The target is RelE, the toxin of an addiction module from an unclassified member of Candidatus Rokubacteria; the sequence here may be a single domain. Its binding site is mostly helical, with some strand residues, and mixes hydrophobic side chains with charged ones.

Target sequence: MSPWRVDEYRTAAGHSPIRGFIDDLDKDAQADALALIRLAEEYGNRLREPHSKALGGGLFELRRNQVRMFYIFEPGRIVRLLSGVVKKQDRIPPAVLEQARAYQREWEERRAPAKKK

The binder is a nanobody that starts as: EVQLVESGGGLVQPGGSLRLSCAASGFNIRYSIMYWVRQAPGKGLEWVSEILVYFGSTKYPDSVKGRFTISRDNAKNTLYLQMNSLRPEDTAVYYCAKLDISGGRDTIDYRGQGTLVTVSS

Co-folded model of the target and the binder:
């Protein structure tokens, strides 16, 4: 069975919001983020609550302790990480979710330049 | 079971270079925070490099910054330490280690025999 691969979103300028997020975490939260990446590579689209939650519109979130990482699926067994947040309250702020959807749209537009009829 | 096997140490003159290797088994270094640490004769352990392996992000203490480089080869499950401009004070047994948070505090878990680096004329 082909393995799943986790990959990162990069803006057109080459910046990776998810890498910046993970690099700035404390060690416990970094370990949580890496554990989630391992689970995503091991299980792919078989991940379910409590580790993964569908957010609608093809957006998903990986969840472990206080760490949340937003992602999408791509063809070829790819999980693409977009951005992340440390959850400090019961809800993720709407602006954080809106940013993840903006990254999703930007990436999907760039990835699909070869659309043909 | 987790195993870490260090190699590549030896006798080298001041200003010389060595490359250490750490073969890991029992876990995938790709998803770990890994370290090189050293213990000079009669001294305690000192960390000398850190890597967040998945992304390749690295950190060094001032004592080795610019001279030592940690790296990895995920396909071989192997960690490396390139040591340049070696000094007599770099003489130590070098261990690779992984971060262990299961004990309620962050600890650096080393398990190998280490590899001896001697920097001497």
């Amino acid at each position: 069975m082909s393995p799943w691969r986790v990959d990162e979103y990069r803006t057109a300028a080459g910046h990776s919001p998810i890498r910046g997020f993970i690099d700035d975490l404390d060690k416990d939260a970094q370990a949580d983020a890496l554990a989630l990446i391992r689970l995503a590579e091991e299980y792919g689209n078989r991940l379910r609550e409590p580790h993964s939650k569908a957010l609608g519109g093809g957006l998903f979130e990986l969840r472990r302790n206080q760490v949340r990482m937003f992602y999408i699926f791509e063809p070829g067994r790819i999980v693409r990480l977009l951005s992340g947040v440390v959850k400090k309250q019961d809800r993720i702020p709407p602006a954080v979710l809106e940013q993840a959807r903006a990254y999703q749209r930007e990436w999907e537009e760039r990835r699909a330049p070869a659309k043909k009829k | 079971e987790v195993q870490l096997v260090e190699s590549g140490g030896g006798l080298v003159q001041p200003g010389g270079s060595l490359r250490l290797s750490c073969a890991a088994s029992g876990f995938n270094i790709r998803y770990s925070i890994m370290y090189w640490v050293r213990q000079a004769p009669g001294k305690g352990l000192e960390w000398v490099s850190e890597i967040l392996v998945y992304f390749g992000s690295t950190k060094y203490p001032d004592s080795v910054k610019g001279r030592f480089t940690i790296s990895r080869d995920n396909a071989k499950n192997t960690l490396y330490l390139q040591m340049n401009s070696l000094r007599p004070e770099d003489t130590a047994v070098y261990y690779c280690a992984k971060l262990d948070i299961s004990g309620g505090r962050d600890t650096i878990d080393y398990r190998g025999q280490g590899t001896l680096v001697t920097v001497s004329s």

All structures and binding effects described here are computed predictions, not measurements. Each variant is compared with the reference, the best design so far. Residues are the binder's unless marked as the target's, and numbering runs sequentially along each chain, not by an antibody scheme.

## Variant 1

Problem: Is the Y31F, S57G variant predicted to bind more tightly than the starting design?

Solution: No, far less tightly. In the reference, Tyr31 of CDR1 lies against target Ile37, Arg38 and Glu41 and hydrogen-bonds to that glutamate, while Ser57 of CDR2 hydrogen-bonds to target Asp23. Each substitution removes a hydroxyl, which may be why the variant cannot be placed reliably on the target.

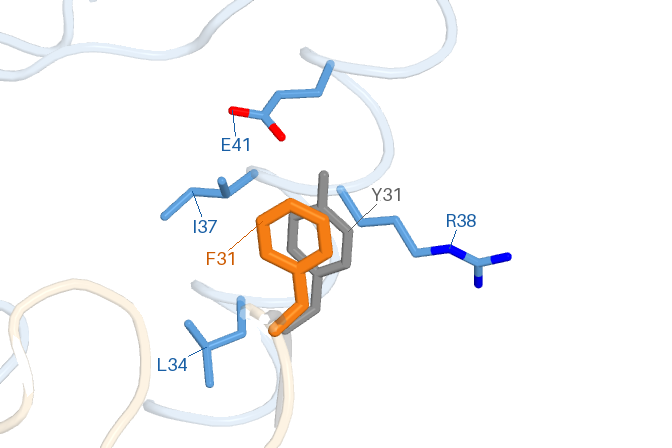
Y31F overlaid on the reference pose, with the old side chain gray, the new one orange, and target Leu34, Ile37, Arg38 and Glu41 blue. These views use one predicted model apiece and draw its polar contacts as dashes; the description keeps to bonds found in a majority of the models.

## Variant 2

Problem: Would you expect N28T, S57T and I101F to loosen the binder's hold?

Solution: No, the predicted hold is about the same. Thr57 retains a hydroxyl and the hydrogen bond to target Asp23, and position 28 still has no steady contact. Phe101 in CDR3 reaches target Asp28 as well as Ala31, but no net gain follows, so the reference stays.

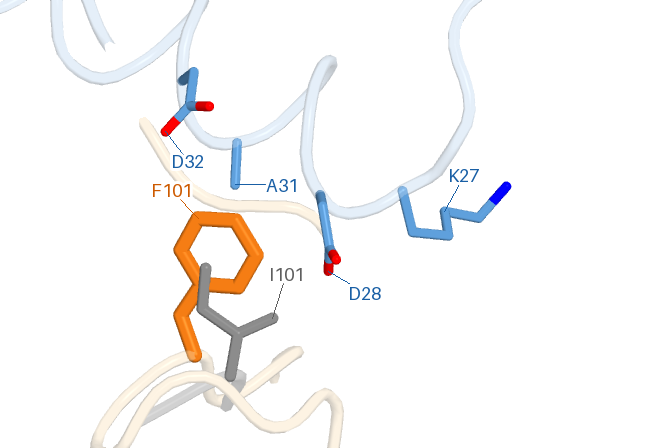
I101F beside target Lys27, Asp28, Ala31 and Asp32.

## Variant 3

Problem: Can you tell whether Y31S with Y35I improves or worsens binding?

Solution: The pair greatly worsens predicted binding, leaving no dependable bound structure. Serine is probably too short to replace Tyr31 against target Ile37, Arg38 and Glu41. Tyr35 only grazes target Lys27, though its replacement may also matter.

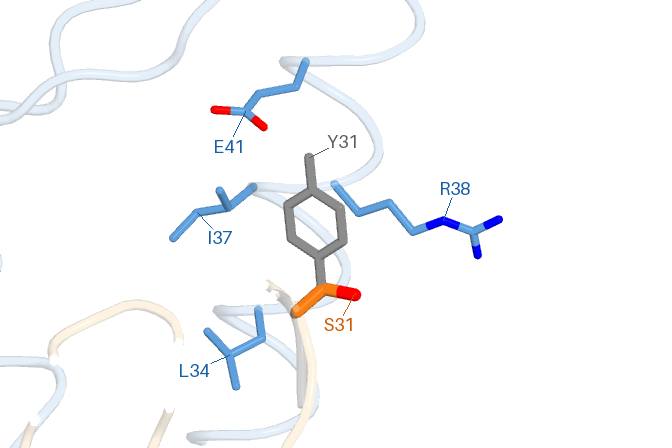
Y31S overlaid on the reference pose, near target Ile37, Arg38 and Glu41.

## Variant 4

Problem: Any binding penalty from F55R, L99D and D106Y?

Solution: Yes, a large predicted penalty, and the binder's placement becomes uncertain. In the reference, Phe55 rests against target Arg19, Ile22 and Ile37, and Leu99 against target Lys27. Putting charges at both hydrophobic positions plausibly costs more than is gained by removing Asp106 from beside the like-charged target Asp28.

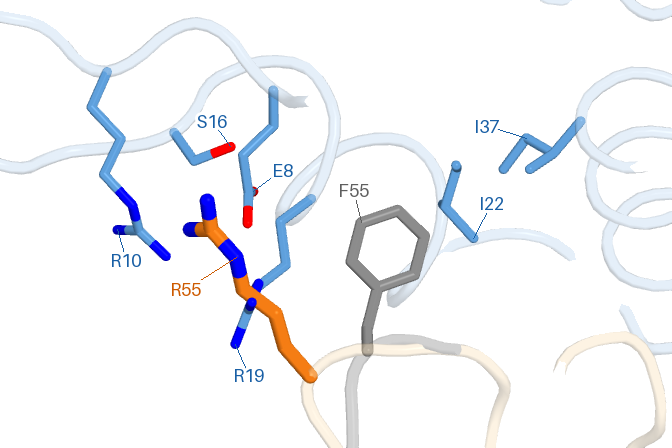
F55R overlaid on the reference pose, near target Arg19, Ile22 and Ile37.

## Variant 5

Problem: Does the Y35E, Y54L, K59W variant bind more tightly than the reference?

Solution: No, it is predicted to bind far less tightly, with no clear orientation. Tyr54 covers target Val6 and Ile37 and hydrogen-bonds to the target's Val6 backbone and Glu41. A leucine side chain offers neither a ring nor hydrogen bonds, but the two substitutions near target Lys27 could share the blame.

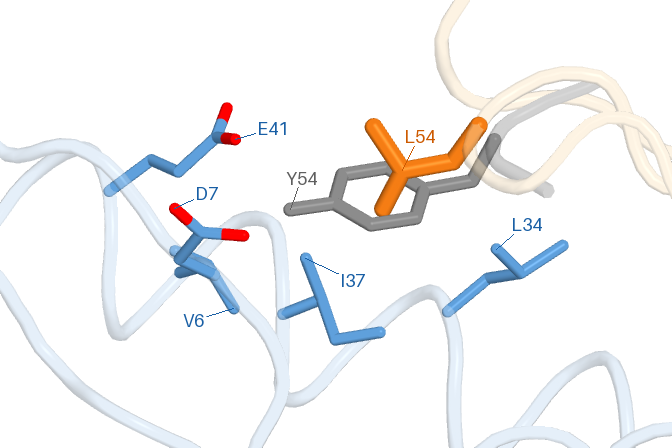
Y54L beside target Val6, Ile37 and Glu41.

## Variant 6

Problem: Would you expect R30K and V53G to loosen the hold on the target?

Solution: No, they tighten the predicted hold, and both are carried forward. Lys30 preserves the salt bridge that Arg30 makes with target Glu41. Gly53 brushes target Leu34, where valine has no steady contact, while Phe55 loses touch with target Ile37. These contacts do not explain the gain; glycine may let CDR2 adopt a more comfortable shape.

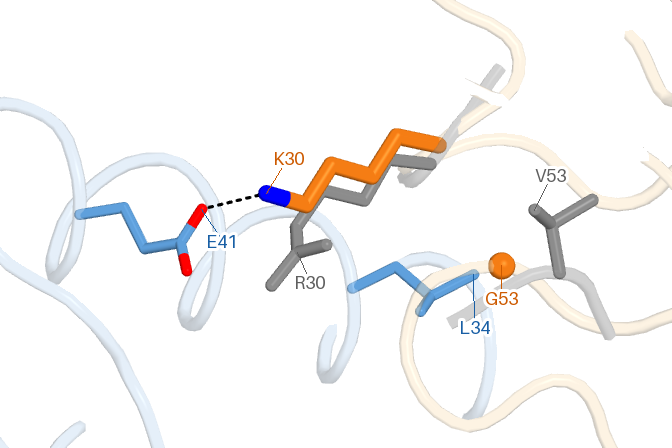
R30K and V53G with target Leu34 and Glu41.

## Variant 7

Problem: Do Y35R, E50D and L52V improve or worsen binding?

Solution: They sharply worsen predicted binding. Asp50, one carbon shorter than glutamate, loses the salt bridge to target Lys27, and Arg35 sets a positive charge beside that lysine. Val52 still meets target Gln30. Trading attraction for repulsion probably outweighs the relief of like-charge pairings at Lys59 and Asp106.

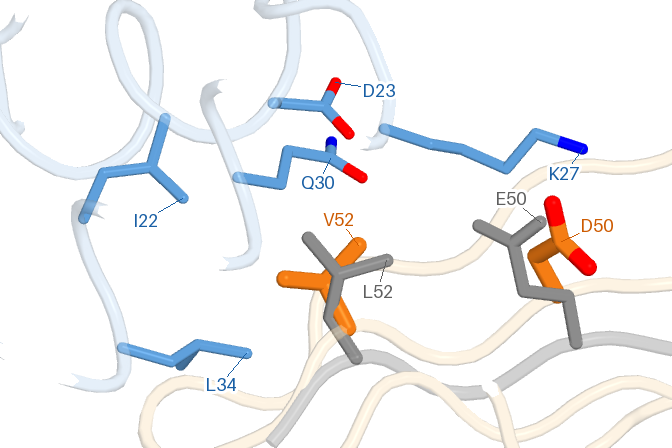
L52V and E50D with target Asp23, Lys27 and Gln30.

## Variant 8

Problem: Is there a binding penalty from Y54H and D106N?

Solution: None; they bring a predicted bonus and enter the reference. His54 gives up tyrosine's contacts with target Glu41 but still sits against target Val6 and Ile37, keeping the hydrogen bond to that valine's backbone. Neighbouring Phe55 gains target Asp7 and Leu81, and neutral Asn106 removes a negative charge from beside target Asp28. Better seating of CDR2, less repulsion or both may account for the gain.

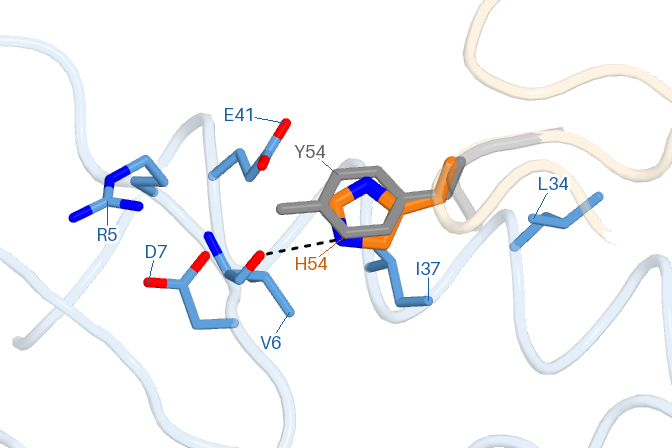
Y54H beside target Val6, Asp7, Ile37 and Glu41.

## Variant 9

Problem: Does the I33V, L99R variant bind more tightly than the reference?

Solution: No, less tightly, by prediction. Arg99 keeps leucine's contact with target Lys27 and adds a hydrogen bond to target Gln30, but its charge probably repels the lysine. The smaller Val33 loses faint contacts with those same two target residues, and Phe55 no longer leans on target Arg19.

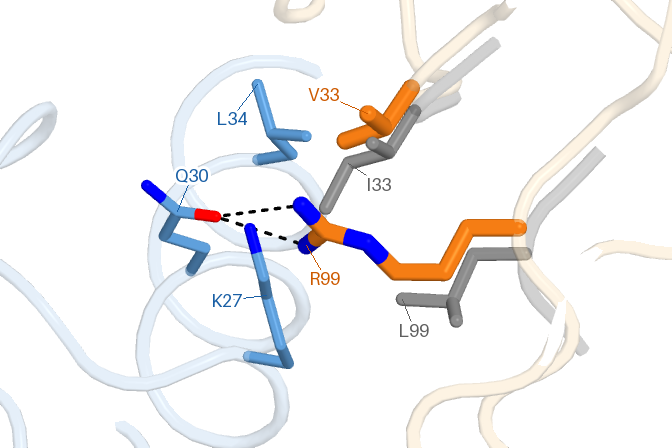
L99R and I33V with target Lys27, Gln30 and Leu34.

## Variant 10

Problem: Would you expect Y35R, E50L and F55L to loosen the binder's hold?

Solution: Yes, the predicted hold loosens greatly, and no trustworthy arrangement emerges. Leu50 cannot form the salt bridge to target Lys27, and Arg35 would add positive charge nearby. Leu55 may also cover less of the patch that phenylalanine occupies, formed by target Asp7, Glu8, Arg19, Ile22 and Leu81.

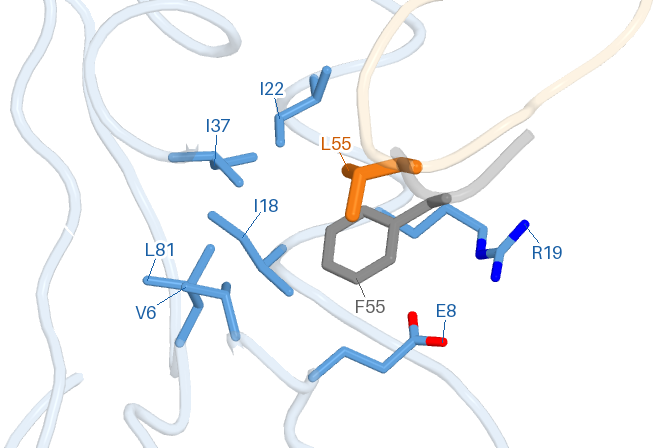
F55L overlaid on the reference pose, near target Glu8, Arg19, Ile22 and Leu81.

## Variant 11

Problem: Can you tell whether Y31W, I33Y and I101R improve or worsen binding?

Solution: They make predicted binding much worse, despite new contacts. Tyr33 hydrogen-bonds to the target backbone at Gln30 and Ala31, and Arg101 forms a salt bridge with target Asp28. However, Trp31 lacks tyrosine's hydrogen bond to target Glu41, and packing is lost between Leu52 and target Gln30 and between Phe55 and target Arg19. The bulkier side chains may disturb the overall fit.

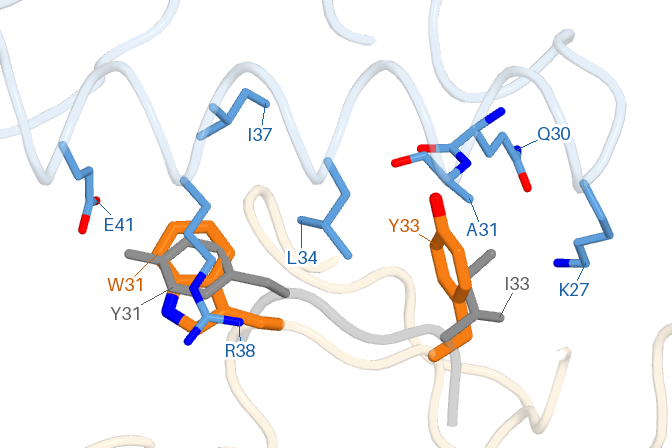
Y31W and I33Y with target Gln30, Ala31, Leu34 and Glu41.

## Variant 12

Problem: Any binding penalty from Y31E, S32V and N106E?

Solution: Yes, a heavy predicted penalty, with no settled binding geometry. In the reference arrangement, Glu31 would face target Glu41 without tyrosine's ring, and Glu106 would return negative charge near target Asp28. Repulsion is plausible at both spots. Ser32 only skims target Leu34, so its part is unclear.

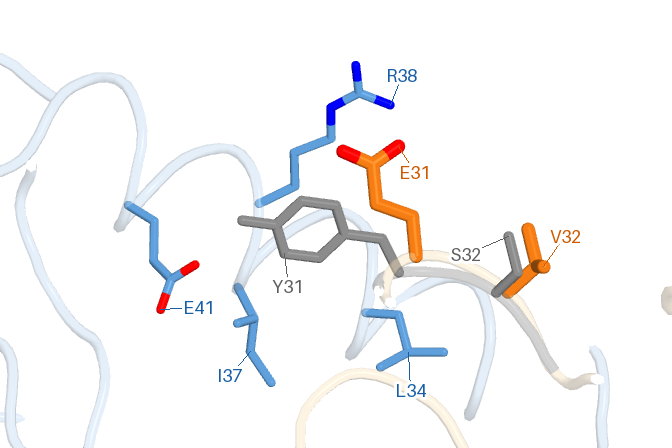
Y31E and S32V overlaid on the reference pose, near target Leu34, Arg38 and Glu41.

## Variant 13

Problem: Does the K30I, Y31L, H54V variant bind more tightly than the reference?

Solution: No, modelled binding is far weaker and the placement unreliable. These aliphatic side chains cannot reproduce the bonds from Lys30 and Tyr31 to target Glu41, and valine lacks the polar ring that His54 lays against target Val6. Hydrophobicity alone seems insufficient here.

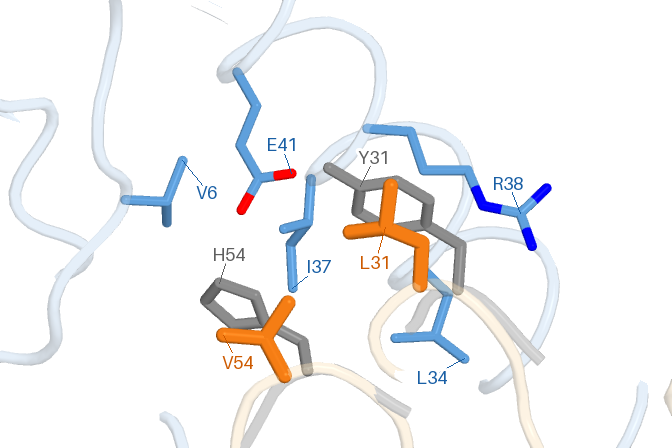
Y31L and H54V with target Val6, Ile37, Arg38 and Glu41.

## Variant 14

Problem: Would you expect Y31D, H54Y and F55G to loosen the hold on the target?

Solution: Yes, the computed hold is much looser, with no well-defined complex. Tyrosine at position 54 is accommodated in earlier references, so suspicion falls mainly on the other substitutions. Asp31 swaps a ring for an acid near target Glu41, and Gly55 has no side chain to cover target Ile22 and Leu81.

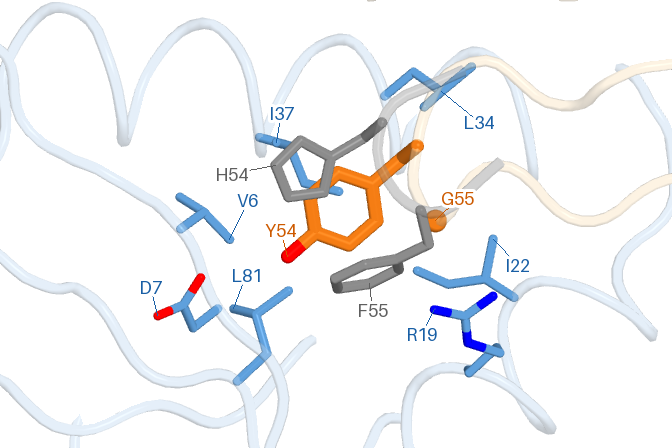
F55G and H54Y overlaid on the reference pose, near target Val6, Arg19, Ile22 and Leu81.

## Variant 15

Problem: Do S32F, G53L and F55D improve or worsen binding?

Solution: They severely worsen predicted binding, and the binder finds no convincing position. Ser32 and Gly53 both lie just within reach of target Leu34, where larger residues may crowd the interface. Asp55 would also replace a hydrophobic ring with negative charge near target Asp7 and Glu8.

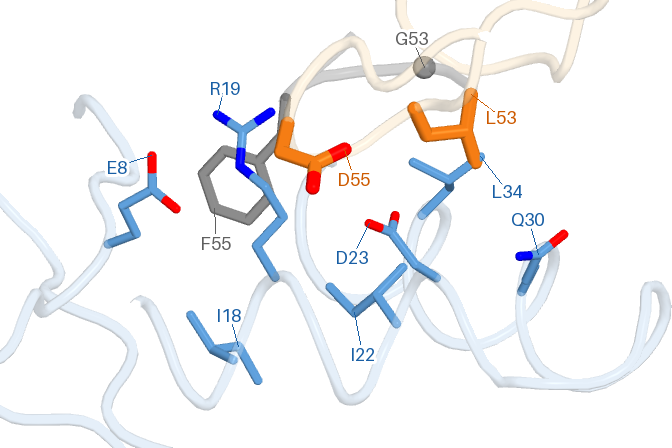
F55D and G53L overlaid on the reference pose, near target Glu8, Arg19, Ile22 and Leu34.

## Variant 16

Problem: Is there a binding penalty from N28T, I101T and G104P?

Solution: None; the prediction is a bonus, and all three are kept. Thr101 settles against target Ala31, which Ile101 only brushes in the reference, and Thr28 lightly meets target Arg38. Pro104 has no steady target contact but may stiffen CDR3. N28T also appears in the neutral variant 2, and no substitution can be credited alone.

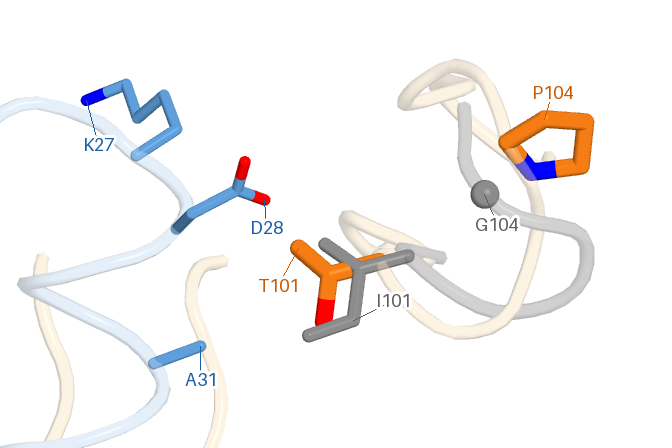
I101T and G104P with target Lys27, Asp28 and Ala31.

## Variant 17

Problem: Does the E50K, H54I, F55D variant bind more tightly than the reference?

Solution: No, it is expected to bind far less tightly, and its orientation is unresolved. Lys50 reverses the charge that pairs with target Lys27. The other substitutions strip CDR2 of the rings covering target Val6, Ile22, Ile37 and Leu81, so any of the three could contribute.

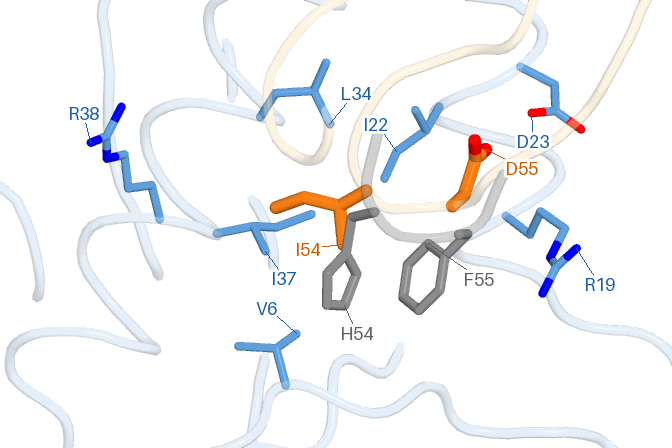
F55D and H54I overlaid on the reference pose, near target Val6, Arg19, Ile22 and Ile37.

## Variant 18

Problem: Would you expect Y31I and E50D to loosen the binder's hold?

Solution: Yes, the predicted hold loosens drastically, leaving no reliable model of the complex. Isoleucine cannot supply tyrosine's hydrogen bond to target Glu41, and Asp50 probably falls short of target Lys27, as in variant 7. A salt bridge needs reach as well as charge.

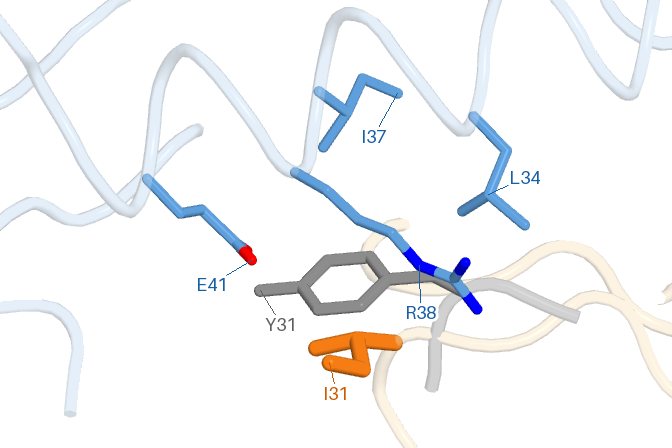
Y31I beside target Leu34, Ile37, Arg38 and Glu41.

## The resulting design

Variant 16 is the best overall, with far better predicted binding than the start and a confidently modelled interface. It carries N28T, R30K, V53G, Y54H, I101T, G104P and D106N.

Final sequence: EVQLVESGGGLVQPGGSLRLSCAASGFTIKYSIMYWVRQAPGKGLEWVSEILGHFGSTKYPDSVKGRFTISRDNAKNTLYLQMNSLRPEDTAVYYCAKLDTSGPRNTIDYRGQGTLVTVSS

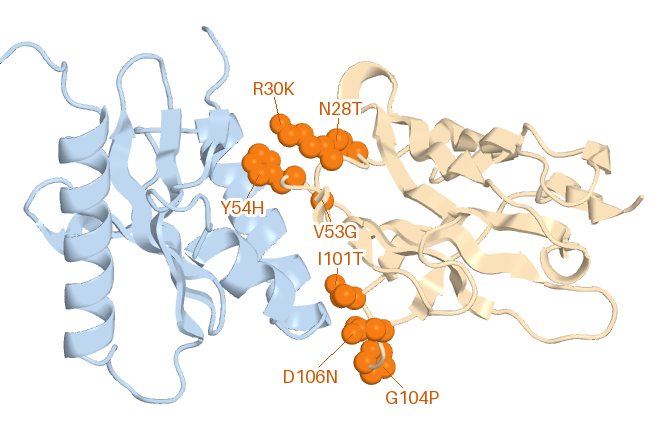
The whole final complex, with the target pale blue, the binder pale orange and side chains that differ from the start as orange spheres.

## What this target wants

Every variant combines substitutions, so preferences at single positions are inferences. The predictions favor an interface carried by three rings: Tyr31 against target Ile37 and Arg38, His54 against target Val6 and Ile37, and Phe55 across target Asp7, Glu8, Arg19, Ile22 and Leu81. Every variant replacing Tyr31 or Phe55 fares far worse, even with another aromatic at position 31.

Around these, they favor complementary polar partners: a positive residue at 30 and the Tyr31 hydroxyl for target Glu41, glutamate at 50 for target Lys27, and serine or threonine at 57 for target Asp23. Neutral Asn106 hydrogen-bonds to target Asp28 in the final design. Modest, uncharged side chains complete the surface, with Ile33, Leu52, Leu99 and Thr101 meeting target Leu34, Gln30, Lys27 and Ala31 respectively. Gly53 and Pro104 may help through loop shape.

The predictions argue against removing the rings, shortening Glu50, adding bulk around target Leu34, placing new positive charge near target Lys27, or putting acids near target Asp28 and Glu41.